Nanobody mutations at the surface of small nuclear ribonucleoprotein E

This site on small nuclear ribonucleoprotein E mixes oily side chains from helix and strands with polar and charged loop residues. A binder has to cover the first kind without stranding the second away from water or a hydrogen-bonding partner. None of these nanobodies has been made or tested, and all structures and binding effects are predictions.

Target sequence: MASTKVQRIMTQPINLIFRFLQSKARIQIWLFEQKDLRIEGRITGFDEYMNLVLDEAEEVSIKKNTRKPLGRILLKGDNITLMMNTGK

Starting nanobody: QVQLQESGGGLVQSGGSLRLSCAASRNDSYSFGVGWYRQAPGNQRELVASILMLGTTKYVDSVKGRFTISRDIAENTVYLQMNSLNPEDTAVYYCKGEFPESGEPLSYWGKGTQVTVSS

Backbone model:
């Protein structure tokens, strides 16, 4: 009987988004070709196109070390390069 | 820590095709964004194509319609299919990945693979 490799199940992007939503994690979001500005917030909803509803969102400027409150926003997912839990 | 390994480069005639691969050595199950960059002698390294964390693809104008970036999540590998190659595509091609680490993303580069397009 041929040995079967144990297949690692990769986390699909949708499953990660759902985990953040369920845990109410505050996440920081990196945007394509944006070196300075990041978005932070809590995911409260998303759609089939991976657009995210973020609550208590902030625009974070790394160069200026500033934060601008944005409230509740819809963030288009087509420019998201990375999302990370802030641990807050 | 992550290592990226490119493969698939080589010598090809103008009008030909090549498929580059970028395999990541990481045992985590995270999906990640990868960009392909190229550098011709005497030039700066330039972005060619990206596949972002959520699957969106981006291309520079000079390769649109000729290059296709794709991802095999199960194999943790990103591909660049290059069609209709011309001599101006000659360069060393590098993949760059960004991975979450301790509250900040870290960028990793492959060692590069040479693509040479003869006229």
């Amino acid at each position: 009987m041929a040995s079967t490799k144990v297949q690692r199940i990769m986390t699909q992007p949708i499953n990660l988004i759902f985990r953040f939503l369920q845990s109410k994690a505050r996440i920081q979001i990196w945007l394509f070709e944006q070196k300075d500005l990041r978005i932070e917030g809590r995911i409260t909803g998303f759609d089939e196109y991976m657009n995210l509803v973020l609550d208590e969102a902030e625009e974070v400027s790394i160069k200026k070390n500033t934060r601008k409150p944005l409230g509740r926003i819809l963030l288009k997912g087509d420019n998201i390069t990375l999302m990370m839990n802030t641990g807050k | 820590q992550v290592q990226l390994q490119e493969s698939g480069g080589g010598l090809v005639q103008s009008g030909g095709s090549l498929r580059l691969s970028c395999a990541a050595s990481r045992n985590d199950s995270y999906s990640f964004g990868v960009g392909w960059y190229r550098q011709a002698p005497g030039n700066q390294r330039e972005l060619v194509a990206s596949i972002l964390m959520l699957g969106t693809t981006k291309y520079v104008d000079s390769v649109k319609g000729r290059f296709t970036i794709s991802r095999d999540i199960a194999e943790n590998t990103v591909y660049l299919q290059m069609n209709s190659l011309n001599p101006e595509d000659t360069a060393v091609y590098y993949c760059k990945g960004e991975f979450p680490e301790s509250g900040e993303p870290l960028s990793y580069w492959g060692k590069g693979t040479q693509v040479t397009v003869s006229s």

Numbering runs sequentially along each chain, not by an antibody scheme. Mutations are always in the binder, and each candidate is compared with the reference, the best design so far.

At the start, the binder's CDR2 loop lies across target Phe32 and the stretch from Gly77 to Met83. In CDR3, Pro105 rests against target Trp30, Leu82 and Met84, while Glu104 forms a salt bridge with target Arg38.

Is Gly33→Ala predicted to be affinity-enhancing, affinity-reducing or neutral?

Result: Strongly affinity-enhancing in the prediction. In CDR1, glycine only grazes target Thr81, whereas alanine also reaches Leu82. Binder Met53 gains a backbone-to-backbone hydrogen bond with target Thr81, although binder Pro100 loses target Met84. The added methyl group may fill a small gap and steady the neighboring loop. This candidate becomes the reference.

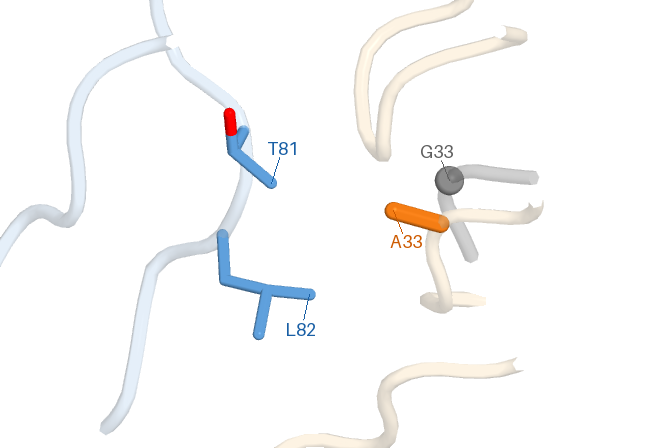
Gly33→Ala beside target Thr81 and Leu82, with the old side chain gray, the new one orange and target residues blue. Only one of the repeated predictions is pictured each time, with dashes for its possible hydrogen bonds; the discussion ignores those that don't recur across predictions.

Is binding expected to be tighter, looser or the same with Ser29→Asn?

Result: About the same, as modelled. Neither side chain keeps a lasting contact with the target at this CDR1 position, so exchanging small polar groups probably matters little. The reference stays.

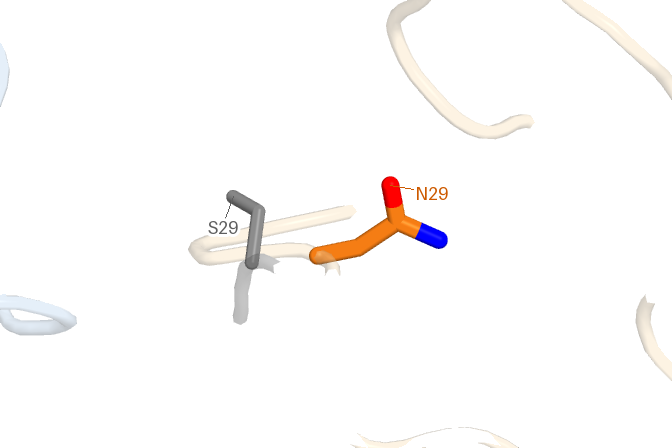
Ser29→Asn, with no target residue near enough to be drawn.

If Ser29→Asn + Tyr30→Gly + Leu106→Val were the only differences from the reference, would predicted binding remain the same?

Result: No, it is predicted to increase. Asn29 now brushes target Gln12, and binder Pro100 regains target Met84. Yet Gly30 gives up the tyrosine's contacts with target Thr11 and Leu16, and position 106 in CDR3 has no stable contact before or after. The contacts do not clearly explain the gain. All three mutations enter the reference.

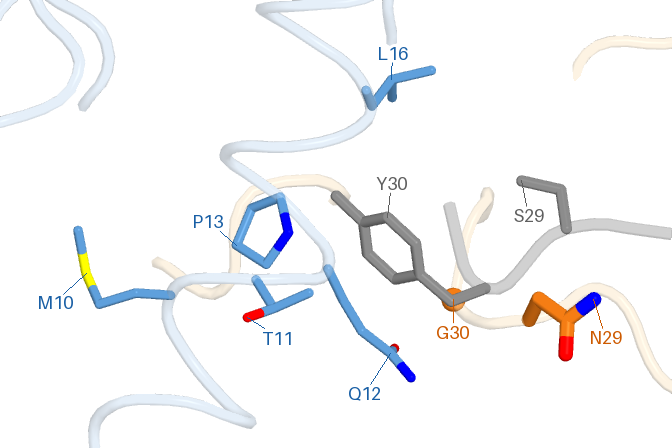
Tyr30→Gly and Ser29→Asn near target Met10, Thr11, Gln12, Pro13 and Leu16.

Does Ser50→Asp + Leu52→Ala + Pro105→Val strengthen or weaken the modelled complex?

Result: It weakens it greatly, and no reliable binding arrangement emerges. In the reference, Ser50 skims target Phe32, Leu52 covers target Phe32, Ile80 and Thr81, and Pro105 meets target Trp30 and Leu82. Placing a charge beside an aromatic ring while altering both hydrophobic contacts may be too disruptive, though the individual effects cannot be separated. The reference stays.

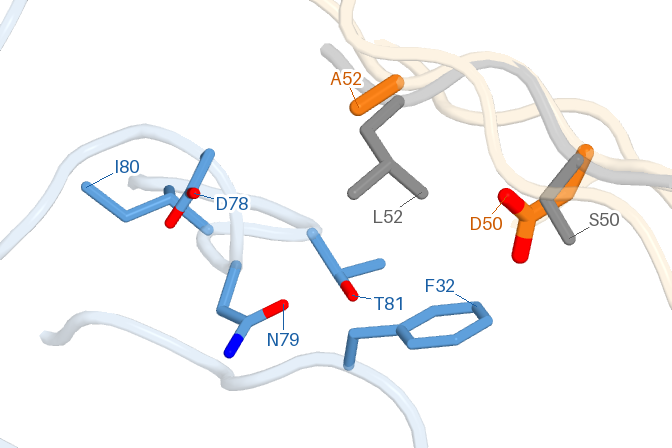
Leu52→Ala and Ser50→Asp, laid onto the earlier design's pose, near target Phe32, Asp78, Asn79, Ile80 and Thr81.

What does Ala33→Glu do to the predicted strength of the complex?

Result: It weakens it sharply. Both residues lie against target Thr81, so the contacts alone do not show why. A carboxylate is probably too large or too costly to strip of water here. Together with the earlier glycine, this suggests a spot suited to a small nonpolar group. Ala33 is kept.

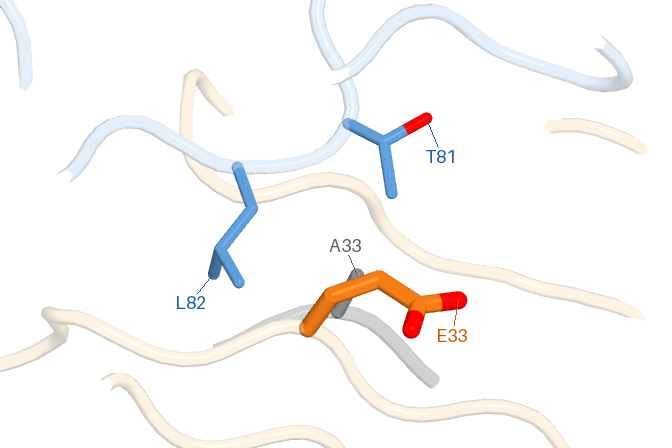
Ala33→Glu beside target Thr81 and Leu82.

Does Asn29→Ser + Lys58→Arg compromise predicted binding?

Result: Yes, it is expected to. Arg58 in CDR2 keeps the lysine's contact with target Phe32 and its hydrogen bonds to target Asn79 and the Asp78 backbone. However, position 29 and binder Ile73 both lose target Gln12, and binder Leu47 loses target Phe32. The bulkier arginine may shift the fit, but the serine could also contribute. Neither is kept.

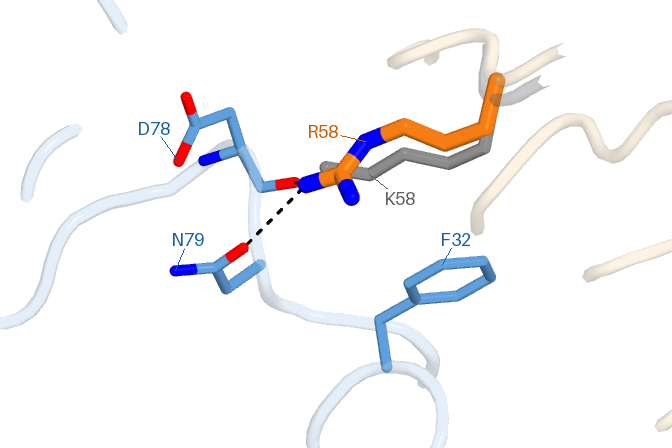
Lys58→Arg beside target Phe32, Asp78 and Asn79.

How should Asn29→Ser + Leu52→Gly be classified for predicted affinity: enhancing, reducing or neutral?

Result: Affinity-reducing, by computation. Leucine's close fit against target Phe32, Ile80 and Thr81 dwindles to glancing contact, and binder Lys58 loses its hydrogen bond to the target Asp78 backbone. The same contacts with target Gln12, and that of binder Leu47, disappear as in the previous candidate. Glycine plausibly leaves a hollow, though it is not tested alone. The reference stays.

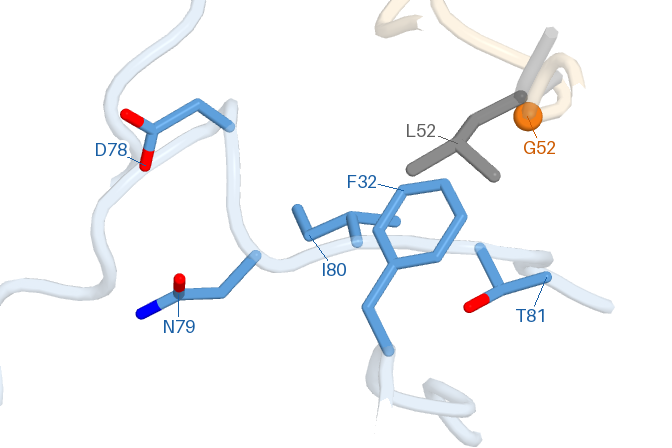
Leu52→Gly near target Phe32, Asp78, Asn79, Ile80 and Thr81.

What is the expected verdict on Leu52→Ser + Thr56→Ser + Glu98→Tyr: tighter, looser or the same?

Result: Much looser in the prediction. The serines make only light contacts where Leu52 sat against target Phe32, Ile80 and Thr81, and Thr56 against target Asp78. Tyr98 in CDR3 engages target Phe32, Thr81 and Leu82 more fully than glutamate, and binder Tyr37 gains a hydrogen bond to target Glu33. But binder Leu54 loses target Ile80, and binder Leu47 and Lys58 lose target Phe32. The new contacts apparently cannot replace a well-seated CDR2. The reference stays.

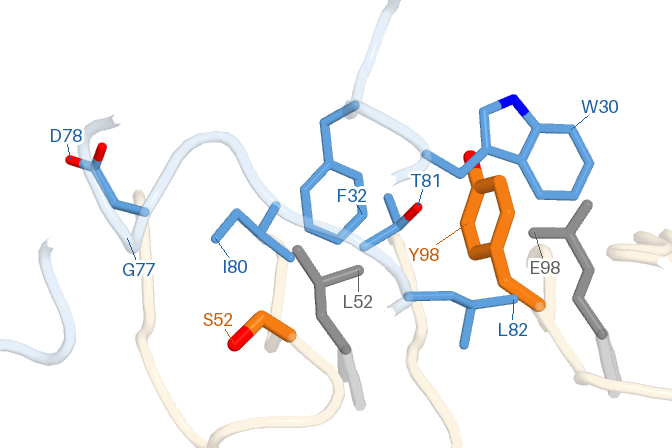
Leu52→Ser and Glu98→Tyr among target Trp30, Phe32, Gly77, Asp78, Ile80, Thr81 and Leu82.

With Thr56→Val + Phe99→Tyr as the only differences, would computed binding remain the same?

Result: Yes, it is predicted to stay about level. Valine resembles threonine in shape and keeps the contact with target Asp78, suggesting that the hydroxyl is dispensable. Either aromatic ring at position 99 only grazes target Leu82. The reference stays.

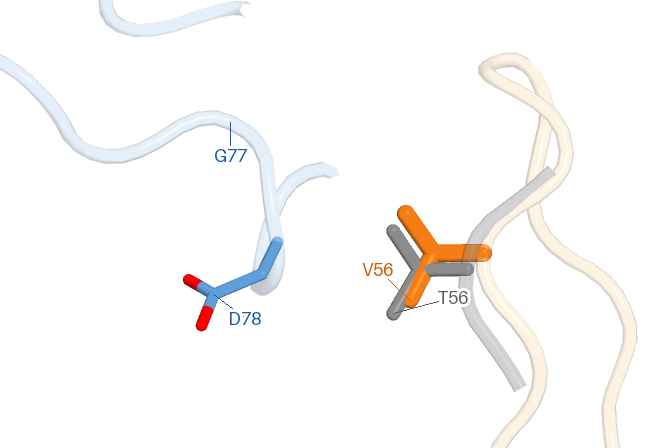
Thr56→Val beside target Gly77 and Asp78.

Is Ser31→Arg + Glu98→Leu expected to strengthen or weaken the complex?

Result: It strengthens the modelled complex. Ser31 has no lasting contact, but Arg31 reaches target Leu16, perhaps through its hydrocarbon stem. Leu98 settles against target Leu82, replacing a charged group that only skimmed it and Thr81. Binder Leu47 loses target Phe32 and binder Met53 loses target Leu16, but better nonpolar matching may outweigh this. Neither mutation can take sole credit, and both enter the reference.

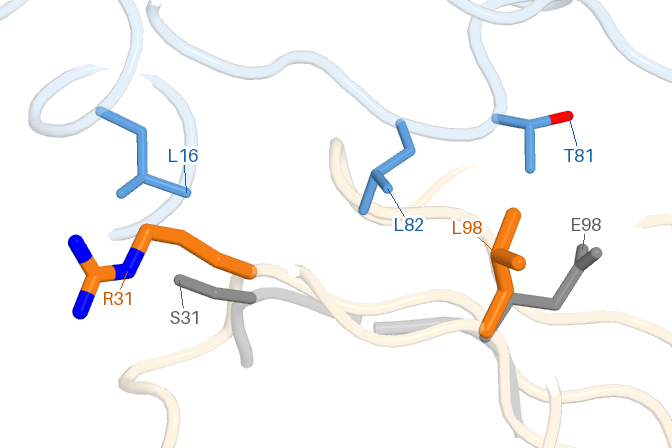
Glu98→Leu and Ser31→Arg near target Leu16, Thr81 and Leu82.

What effect does Leu52→Gly + Leu98→Lys have on the computed strength of the complex?

Result: It weakens it considerably. Gly52 loses target Phe32 and scarcely reaches Ile80 and Thr81. Lys98 still meets target Leu82 but brings a charge to that oily surface. Binder Thr56 gains target Met50 and a hydrogen bond to the Gly77 backbone, while binder Lys58 loses its bond to the target Asp78 backbone, suggesting that CDR2 shifts. Both leucines are kept.

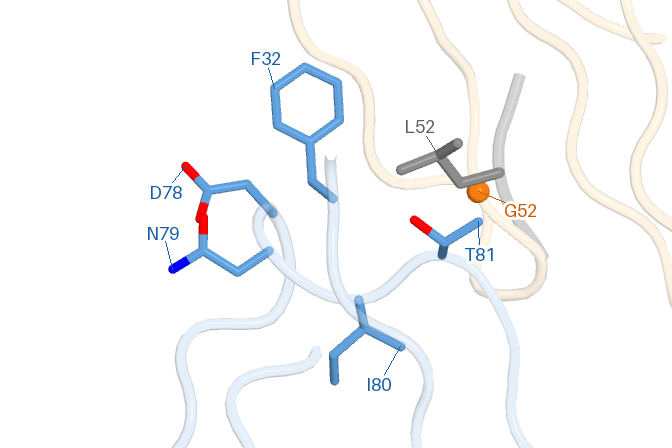
Leu52→Gly near target Phe32, Asp78, Asn79, Ile80 and Thr81.

Is Leu54→Tyr predicted to compromise binding relative to the reference?

Result: Yes, severely, and the model finds no dependable placement for the binder. Leu54 in CDR2 nestles among target Ile17, Met50, Ile80 and Met83. This hydrophobic pocket probably cannot accommodate a long, rigid ring with a polar tip. Leu54 stays.

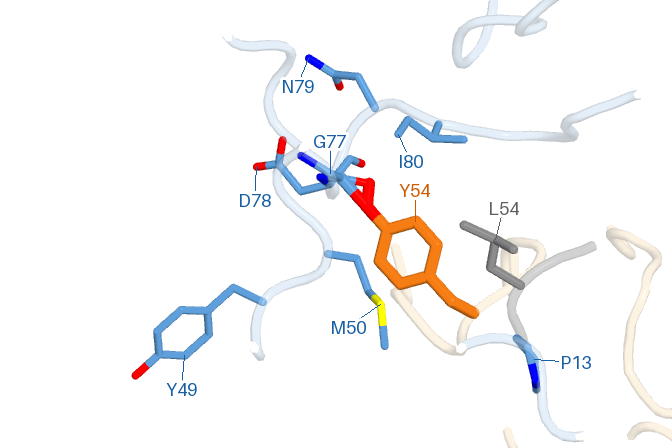
Leu54→Tyr near target Pro13, Tyr49, Met50 and the Gly77 to Ile80 loop.

Would Lys58→Glu be modelled as affinity-enhancing, affinity-reducing or neutral?

Result: Strongly affinity-reducing in the model. Glutamate still touches target Phe32 but loses the hydrogen bonds to target Asn79 and the Asp78 backbone, and binder Pro100 loses target Met84. A carboxylate cannot donate hydrogen bonds as lysine does, and target Asp78 may also repel it. Lys58 stays.

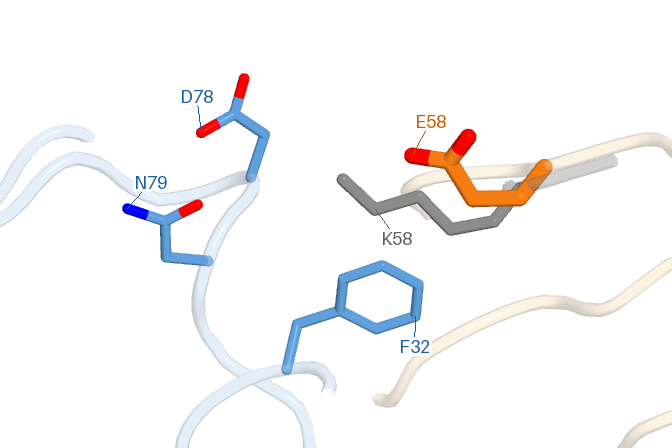
Lys58→Glu beside target Phe32, Asp78 and Asn79.

Does Asn29→Ser + Ala33→Gly + Leu98→Glu give tighter, looser or the same predicted binding?

Result: Far looser, as computed. Position 29 loses a light contact with target Leu16, Gly33 eases away from target Thr81, and Glu98 only skims target Thr81 and Leu82. Binder Met53 and Lys58 lose their hydrogen bonds to the target backbone, and new contacts elsewhere, such as binder Phe32 with target Leu82, do not compensate. The loss fits the earlier gain from Ala33, though all three reversions may contribute. The reference stays.

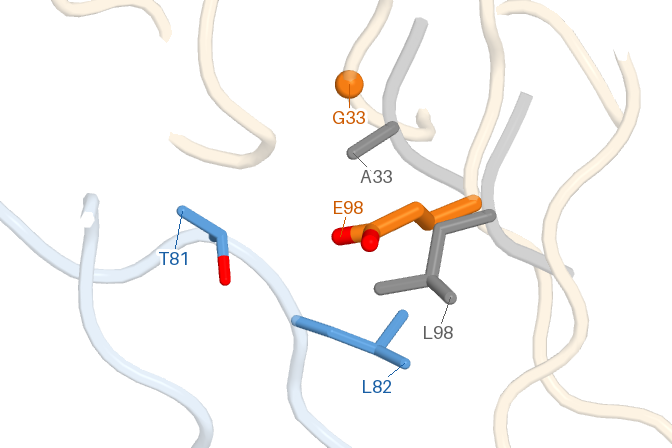
Leu98→Glu and Ala33→Gly beside target Thr81 and Leu82.

If only Arg31→Lys + Leu52→Phe set a candidate apart from the reference, would modelled binding remain the same?

Result: No, it is predicted to decrease. Lys31 still meets target Leu16, and Phe52 still covers target Phe32, Ile80 and Thr81, so the contacts leave the decline unexplained. A flat ring may fit less well than branched leucine, or lysine less well than arginine. The reference stays.

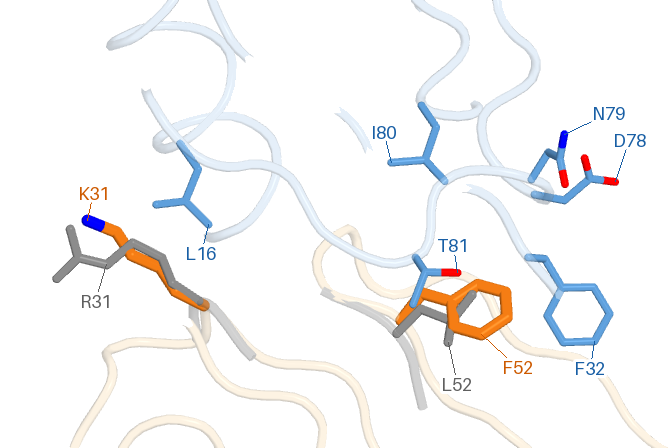
Leu52→Phe and Arg31→Lys near target Leu16, Phe32 and Asp78 to Thr81.

Does Ala33→Gly + Met53→Gln strengthen or weaken the predicted complex?

Result: It weakens it greatly. Gly33 trades contact with target Thr81 for a faint touch on Leu82. Gln53 keeps target Leu82 and the backbone bond to Thr81, reaches Leu16, and replaces methionine's nonpolar contact with target Met83 by a hydrogen bond to its backbone. Since glycine at 33 already fared much worse than alanine, glutamine's own effect is unclear. The reference stays.

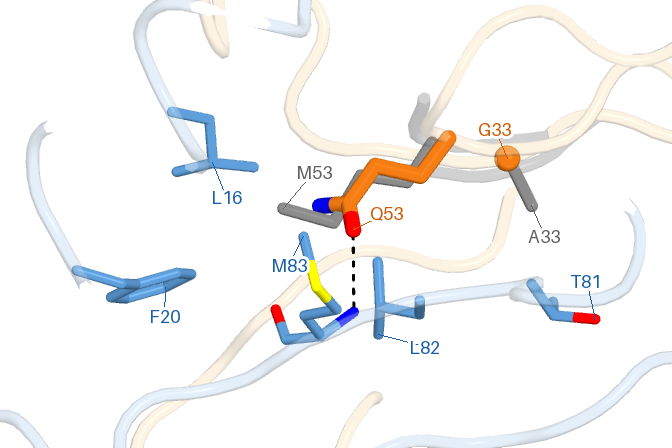
Met53→Gln and Ala33→Gly near target Leu16, Phe20, Thr81, Leu82 and Met83.

What is Ala33→Gly + Leu54→Tyr expected to do to the strength of the complex?

Result: It is predicted to weaken it drastically, leaving no trustworthy binding arrangement. The mutations remove the methyl group beside target Thr81 and the leucine among target Ile17, Met50, Ile80 and Met83. Each change is unfavorable in a single-mutation comparison, and shrinking position 33 apparently makes no room for tyrosine. The reference stays.

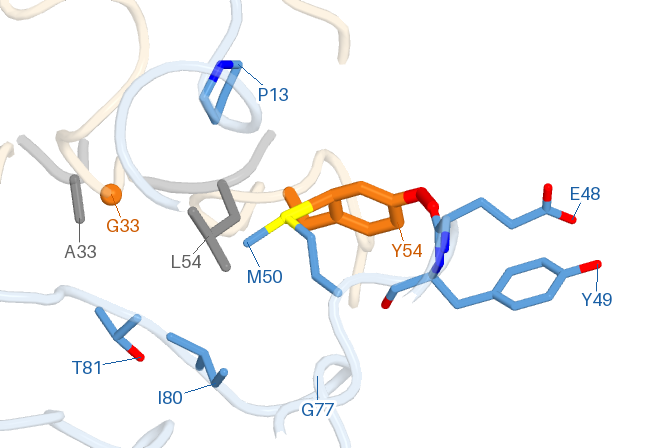
Leu54→Tyr and Ala33→Gly near target Pro13, Glu48, Tyr49, Met50, Gly77, Ile80 and Thr81.

The best design overall carries Ser29→Asn + Tyr30→Gly + Ser31→Arg + Gly33→Ala + Glu98→Leu + Leu106→Val. It is predicted to bind far better than the start, with a confidently modelled interface.

Final nanobody: QVQLQESGGGLVQSGGSLRLSCAASRNDNGRFAVGWYRQAPGNQRELVASILMLGTTKYVDSVKGRFTISRDIAENTVYLQMNSLNPEDTAVYYCKGLFPESGEPVSYWGKGTQVTVSS

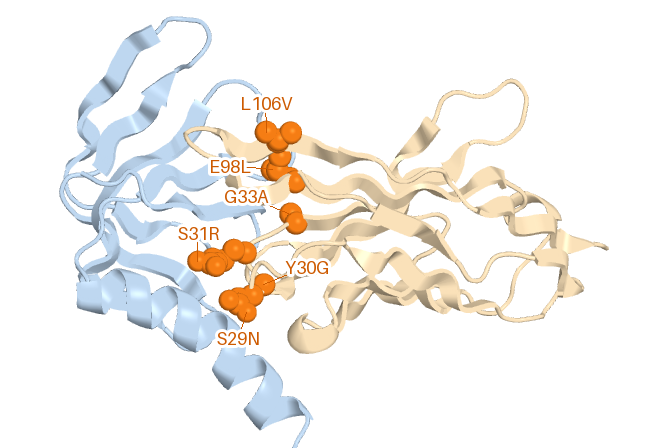
The final complex, with the target pale blue, the binder pale orange and side chains that differ from the start shown as orange spheres.

The predictions favor closely fitted nonpolar side chains around the target's Ile80 to Met84 stretch, with hydrogen-bond donors facing the adjoining loop. Single mutations give the clearest support to a small Ala33 beside target Thr81, Leu54 in the pocket of target Ile17, Met50, Ile80 and Met83, and Lys58 bonding to target Asp78 and Asn79. Combined mutations also favor Leu52 over target Phe32, Leu98 against target Leu82 and Arg31 against target Leu16.

The best model retains Met53 with its backbone bond to target Thr81, Pro100 and Pro105 near target Met84, and the salt bridge from Glu104 to target Arg38, though none is varied alone. Positions 56 and 99 appear to tolerate conservative swaps. The predictions argue against glycine at 33, glutamate at 33 or 58 and tyrosine at 54, and, less directly, against shrinking Leu52 or placing a charge at 98.